# Substitutions in a minibinder against a putative restriction endonuclease domain-containing protein

The target was a putative restriction endonuclease domain-containing protein from Pseudomonadota.

Target sequence: MDGLIYRLGLFRSPFDKLRANGKVLNLMAVTPKRANDTIAMNLIAHVHAHLRGSLCRVHSDEMKVRVQTETDDNFFYPDLHVTCSADDTHEQFNTQPKLIVEILSDATERYDRAEKFHHYRKLTSLDEYVLIAQDTQRVECYRRVEQWDLQLFQQGQAFFFASIDCVVDIGDIYEGVRLGSDD

Starting binder sequence: GREELAELIEDRYRAVARRERAFRRAMRGYDLGNRQVFRLRYQLYILFHRARSYLLRAFSRNRDGRVTRREVDRSYRDFERDMDRIERQLDRYR

Co-folded model of the target and the binder:
């Protein structure tokens, strides 16, 4: 095994889930969808250019975010996060992200909307949590200043990453992305 | 001609950028956690973005003769009017 299950929670087909352990999970190495990768790179490029010269740094899914409380200790790999803290110096994780962005997939959508967000809200540094659909031009945003109420944005609108004062056209987030035919 | 309009468009772009920088400095005097300050700040950043985007497109269209000075002047006056209106609302929260 492969560690295929450990690598992720990213399943490409129903058959991948049926073969775990004594039922042999023949889970191929699951890679992010092309849409997910393209959206992440578009966002990182815009945010990185915007943050140039500031104290803030943008990180991809290769840098962990640690959420530690008195009773538990969890690590996550958000698709994108920004920290503006001088205390974030560990080589493998940050603890004080100001902004976290997740790109939704079929496999993680409910988890990102509920379970991950529940953990991320424990971070006192976090001001903004953004969910980006990969199958339609849709941005969902939760902000501390709005009492974590959901705000929705779609094609044709500009989106303001208020935590870092960065505005992007939603269409630019999806540049080069072939969106699903149904909708 | 086209060169004169291109220079005007560039000057307007720089003016928008200067106004945005001044606004970013002014926001240091406000409570950014106040919900009404947040709402007005959001609107202003969107206006800055739209003004810059329009001017970049106007520059491109000018190379083909597809934009007039009157259009650029009107767009810039609308931007200034909208900015002034929102900034007046924001002044109440100083």
């Amino acid at each position: 095994m492969d560690g295929l299950i450990y690598r992720l929670g990213l399943f490409r087909s129903p058959f991948d889930k049926l073969r775990a352990n004594g039922k042999v999970l023949n889970l191929m190495a699951v890679t992010p969808k092309r849409a997910n990768d393209t959206i992440a790179m578009n966002l990182i490029a815009h945010v990185h250019a915007h943050l140039r010269g500031s104290l803030c740094r943008v990180h991809s899914d290769e840098m962990k975010v640690r959420v530690q409380t008195e009773t538990d200790d969890n690590f996550f790999y958000p698709d994108l996060h920004v920290t503006c803290s001088a205390d974030d110096t560990h080589e493998q994780f940050n603890t004080q992200p100001k902004l976290i962005v997740e790109i939704l997939s079929d496999a993680t959508e409910r988890y990102d909307r509920a379970e991950k967000f529940h953990h991320y809200r424990k971070l006192t540094s976090l001001d903004e949590y953004v969910l980006i659909a990969q199958d339609t031009q849709r941005v969902e945003c939760y902000r501390r200043v709005e009492q974590w109420d959901l705000q929705l944005f779609q094609q044709g609108q500009a989106f303001f990453f208020a935590s870092i004062d960065c505005v992007v056209d939603i269409g630019d987030i999806y540049e080069g992305v072939r969106l699903g035919s149904d909708d | 001609g086209r060169e004169e309009l291109a220079e005007l468009i560039e000057d307007r772009y720089r003016a928008v950028a200067r106004r945005e920088r001044a606004f970013r400095r002014a926001m240091r005097g406000y409570d950014l956690g106040n919900r009404q300050v947040f709402r007005l700040r959001y609107q202003l950043y969107i206006l800055f973005h739209r003004a810059r985007s329009y001017l970049l497109r106007a520059f491109s269209r000018n190379r083909d003769g597809r934009v007039t000075r009157r259009e650029v002047d009107r767009s810039y006056r609308d931007f200034e009017r909208d900015m002034d209106r929102i900034e007046r609302q924001l002044d109440r929260y100083r």

All structures and substitution effects described here were predicted by computation, and none was measured.

## Step 1: R35->H

The first substitution, R35->H, replaced an arginine in binder helix 2 that hydrogen-bonded to target Q147. It was predicted to be neutral, and the starting design remained the incumbent. H35 only grazed target V145, suggesting that the lost bond mattered little in this background.

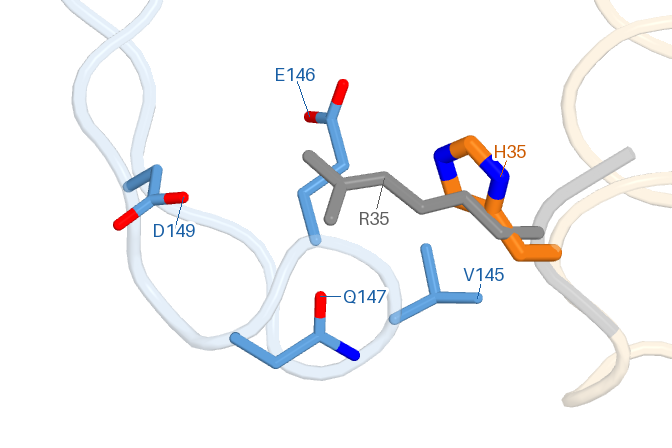
R35->H, with the old side chain in gray, the new one in orange, and target V145, E146, Q147 and D149 in blue. Only one of the repeated predictions is pictured each time, with dashes for its possible hydrogen bonds; the text follows the consensus of the predictions, so the two can differ.

## Step 2: H49->Y

Further along helix 2, H49->Y changed a residue that lay against target V167 and D169 and hydrogen-bonded to the latter. The variant was less likely to bind, by the model, and was dropped. Y49 touched both residues without forming the bond, perhaps because its hydroxyl reached too far.

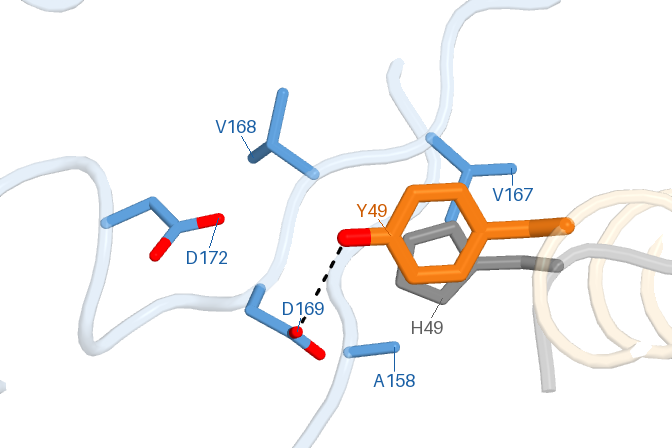
H49->Y beside target A158, V167 and D169.

## Step 3: Y45->I

Y45->I exchanged a helix 2 tyrosine that rested on target F160 and D165. The substitution was predicted to be beneficial and entered the incumbent. I45 touched only F160, while binder Y42 gained a hydrogen bond to that residue's backbone. A compact hydrophobic side chain may have let the helix settle better against the target strand.

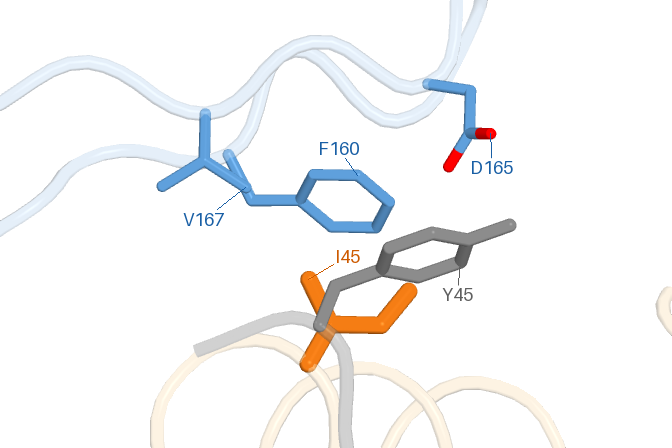
Y45->I with target F160, D165 and V167.

## Step 4: G33->I and F38->L

This step combined G33->I, at a loop glycine that brushed target V145, with F38->L, at a helix 2 ring that contacted target R143, V145, E146 and A162. The pair was predicted to be severely damaging and was discarded. The model could not place the binder reliably. Loss of the broad aromatic surface or of glycine's flexibility could have been responsible.

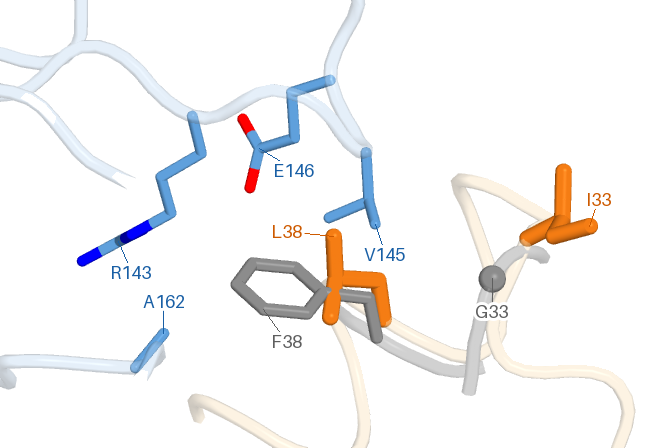
F38->L and G33->I near target R143, V145, E146 and A162.

## Step 5: H49->Y

H49->Y was tried again, now alongside I45, with the histidine still touching target V167 and hydrogen-bonding to D169. Here it was predicted to be strongly deleterious, and the incumbent stood. No dependable binding arrangement emerged. Both tests pointed to a preference for histidine's size or hydrogen-bonding geometry.

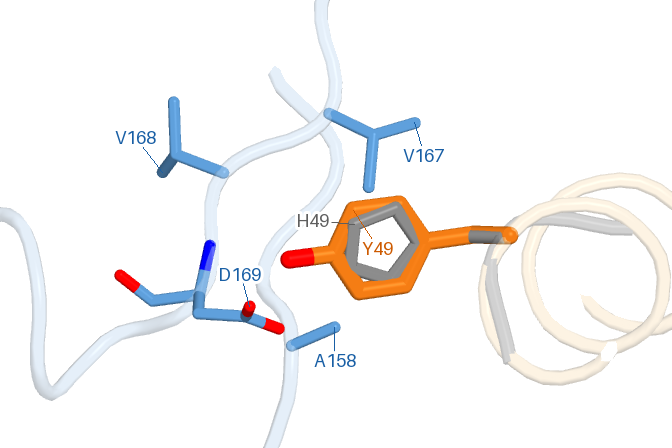
H49->Y laid onto the incumbent's pose, with target A158, V167, V168 and D169.

## Step 6: R35->H and Y42->F

R35->H was paired with Y42->F in helix 2. In the incumbent, R35 touched target E146, hydrogen-bonded to Q147 and formed a salt bridge with D149. Binder Y42 lay against target R143, F153 and F160 and bonded to the F160 backbone.

By the model, the variant was far less likely to bind, and it was set aside. Its position on the target was uncertain. Although R35->H had been neutral earlier, the arginine now had a salt bridge to lose, so Y42->F could not be blamed alone.

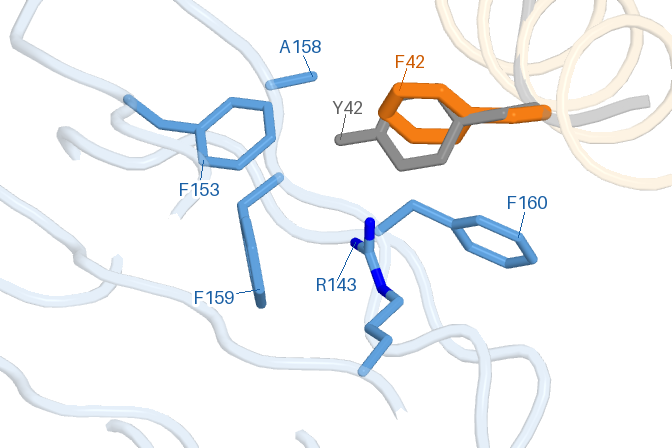
Y42->F among target R143, F153 and F160.

## Step 7: R35->E and I45->K

R35->E reversed the charge facing target E146, Q147 and D149, while I45->K added a charge where isoleucine met target F160. Together they were predicted to be harmful, and neither was kept. E35 only skimmed target V145 and E146. K45 contacted target F160 and V167 and formed a salt bridge with D165, but binder Y42 lost its bond to the F160 backbone. Repulsion from the acidic loop or an altered fit at F160 may have outweighed the new bridge.

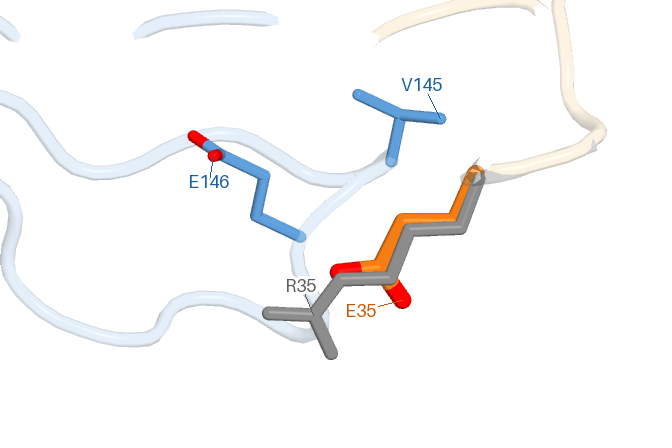
R35->E near target V145 and E146, with the old binder laid onto the new pose.

## Step 8: R35->K and R50->N

R35->K altered the same contact with target E146, Q147 and D149, and R50->N replaced a helix 2 residue with no consistent target partner. This combination was predicted to be advantageous and became the incumbent. K35 preserved arginine's interactions, and N50 lightly touched target A158. These similar contacts neither explained the gain nor showed which substitution produced it.

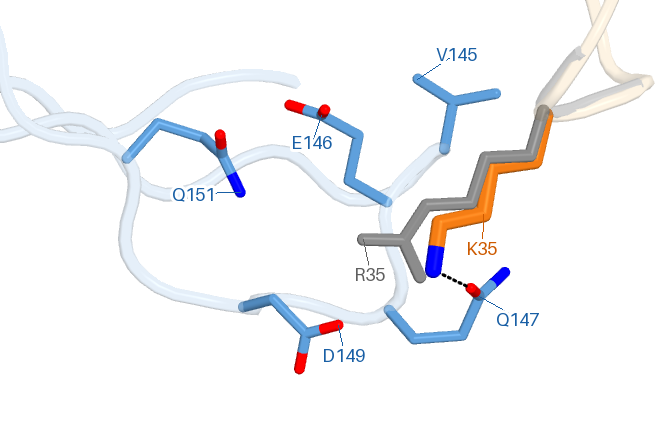
R35->K facing target E146, Q147 and D149.

## Step 9: Y42->R

Y42->R removed the tyrosine that contacted target R143, F153 and F160 and bonded to the F160 backbone. It was predicted to be deleterious and was not retained. R42 touched F160 and formed a salt bridge with target E146, but sat close to the positive R143. Binder I46 gained contact with target F160 as binder R41 lost it. Repulsion between the neighbouring arginines plausibly cost more than the bridge returned.

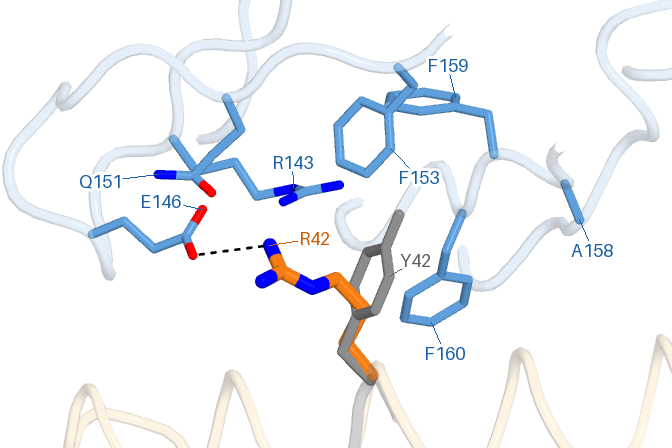
Y42->R with target R143, E146, F153 and F160.

## Step 10: K35->Y

K35->Y replaced the lysine that touched target E146, hydrogen-bonded to Q147 and paired with D169. Binding became less likely, by the model, so lysine stayed. Y35 retained only the E146 contact. Binder R39 also lost its salt bridge to target E146, and binder R41 its contact with target F160. A bulky, uncharged ring probably disturbed the polar network that had formed along this acidic loop.

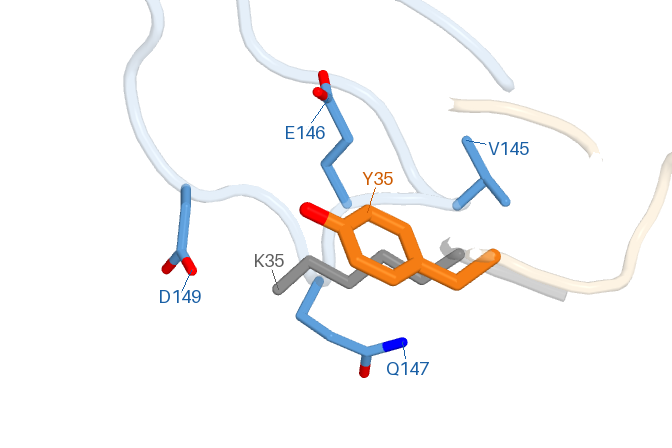
K35->Y beside target V145, E146, Q147 and D149.

## Step 11: F38->D and I46->V

F38->D replaced the ring lying across target R143, V145, E146 and A162, and I46->V shortened a helix 2 side chain touching target A158. The pair was predicted to be very harmful, leaving the incumbent unchanged. No reliable complex was obtained. As in step 4, removing F38 was a plausible cause, but the accompanying substitution prevented a firm assignment.

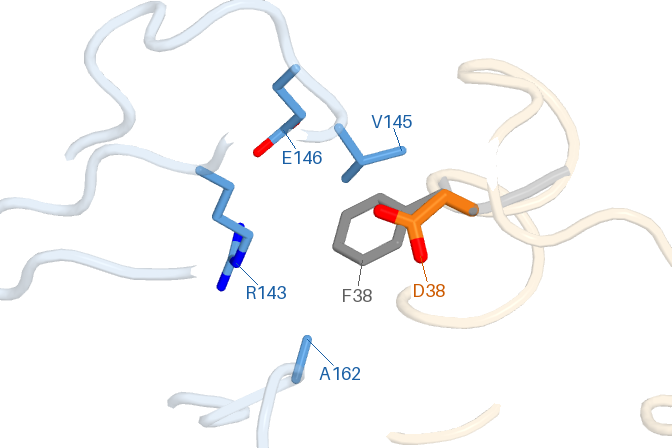
F38->D laid onto the incumbent's pose, with target R143, V145, E146 and A162.

## Step 12: Y42->N

Y42->N put a small amide in place of the tyrosine that spanned target R143, F153 and F160 and bonded to the F160 backbone. The substitution was predicted to be helpful and was carried forward. N42 touched only F160, which binder I46 now also reached, while binder R41 lost its salt bridge to target D165. The smaller residue may have improved the fit around F160, although the contacts alone did not account for the gain.

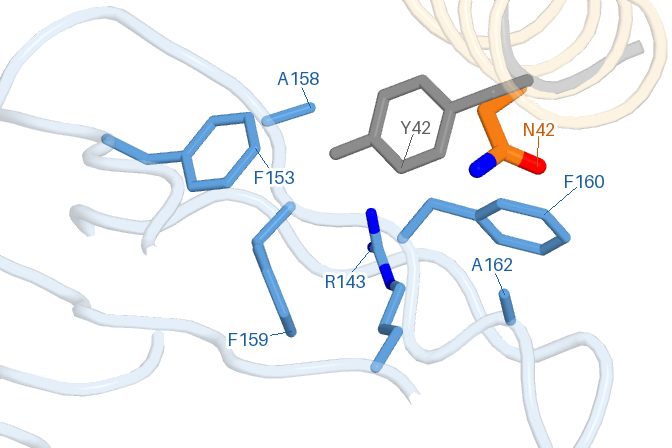
Y42->N among target R143, F153, A158 and F160.

## Step 13: K35->N and H49->S

K35->N and H49->S changed opposite ends of the contact surface on helix 2. K35 had touched target E146 and paired with D169's fellow acidic residue D149, and H49 had touched target V167 and hydrogen-bonded to D169. The variant was much less likely to bind, by the model, and was rejected. It had no well-defined placement, possibly because both polar anchors were shortened at once, though their effects were not separated.

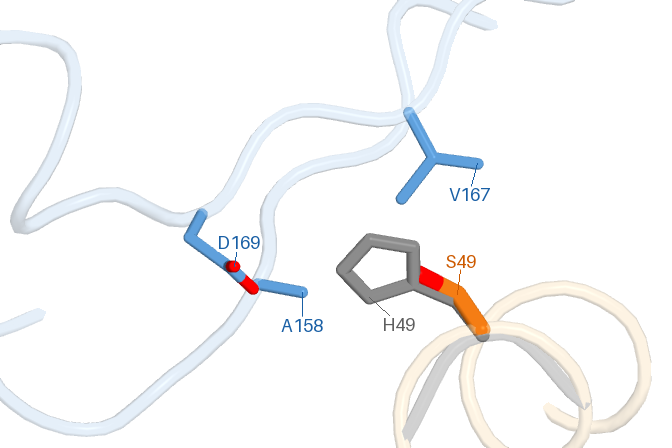
H49->S laid onto the incumbent's pose, with target A158, V167 and D169.

## Step 14: I45->L

I45->L swapped the isoleucine resting on target F160 for its isomer. The change was predicted to be highly damaging, and the incumbent kept I45. L45 still touched F160, so the contacts offered no explanation. Isoleucine branches nearer the backbone, and that shape may have fitted the space better.

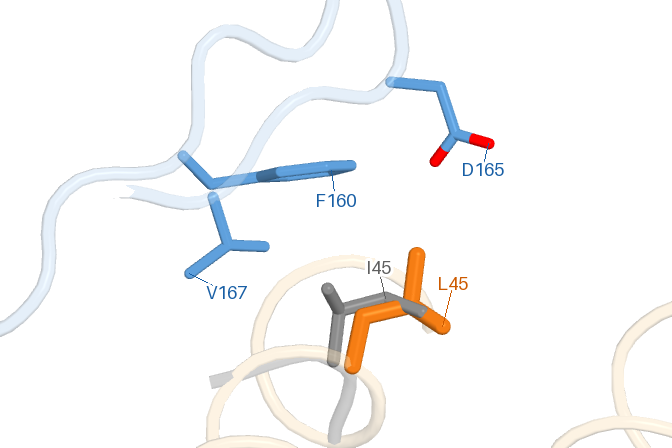
I45->L with target F160, D165 and V167.

## Step 15: N42->L

N42->L replaced the amide against target F160 with a hydrophobic group of similar size. It was predicted to be harmful and was not adopted. L42 contacted target R143 and F160, and binder R41 regained its salt bridge to target D165. Tyrosine, arginine and leucine had all approached R143, hinting that a short polar residue that stayed clear of it fitted best.

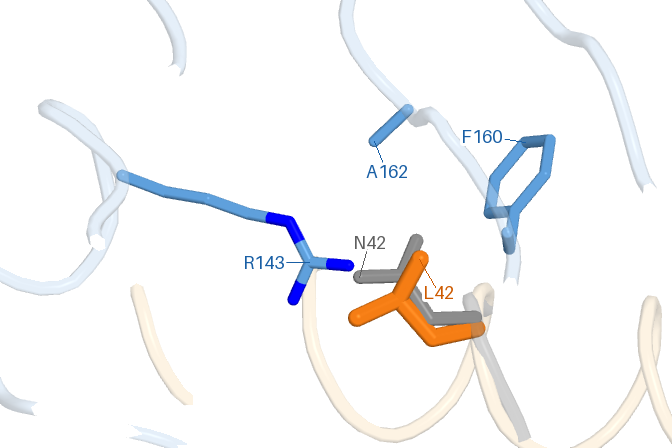
N42->L near target R143, F160 and A162.

## The final design and the target's preferences

The best design was the incumbent from step 12, carrying R35->K, Y42->N, Y45->I and R50->N. By the model, it was far more likely to bind than the starting design.

Final binder sequence: GREELAELIEDRYRAVARRERAFRRAMRGYDLGNKQVFRLRNQLIILFHNARSYLLRAFSRNRDGRVTRREVDRSYRDFERDMDRIERQLDRYR

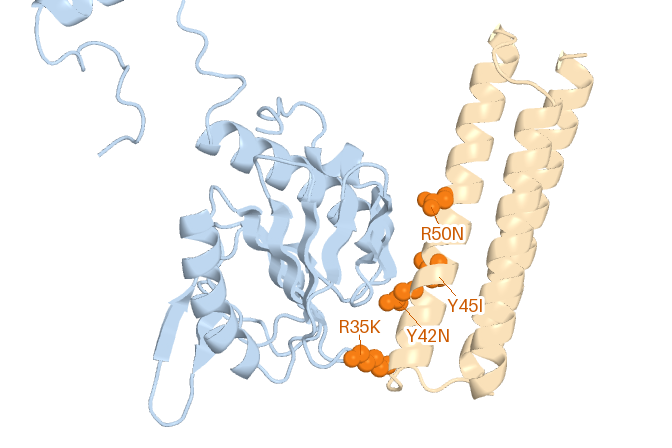
The final complex, with the target in pale blue, the binder in pale orange, and side chains that differ from the start as orange spheres.

The predictions favored a helix that gathered binder R41, N42, I45 and I46 around target F160. Single substitutions supported isoleucine over tyrosine or leucine at position 45, and the small, polar asparagine over tyrosine, arginine or leucine at position 42. At position 49 they supported histidine, which touched target V167 and hydrogen-bonded to D169, over tyrosine.

The favored design met the target's acidic E146 and D149 with positive charges from binder K35 and R39, although histidine had been tolerated at position 35 in the starting design. Binder R24, in helix 1, paired with target D165. An aromatic F38 across target R143, V145, E146 and A162 appeared worth keeping, but neither its role nor that of N50 was tested alone.

The predictions argued against a positive charge beside target R143, against tyrosine or possibly an acidic residue at binder position 35, and against treating isoleucine and leucine as interchangeable. Added contacts did not reliably improve predicted binding, and side-chain shape around target F160 seemed to matter more.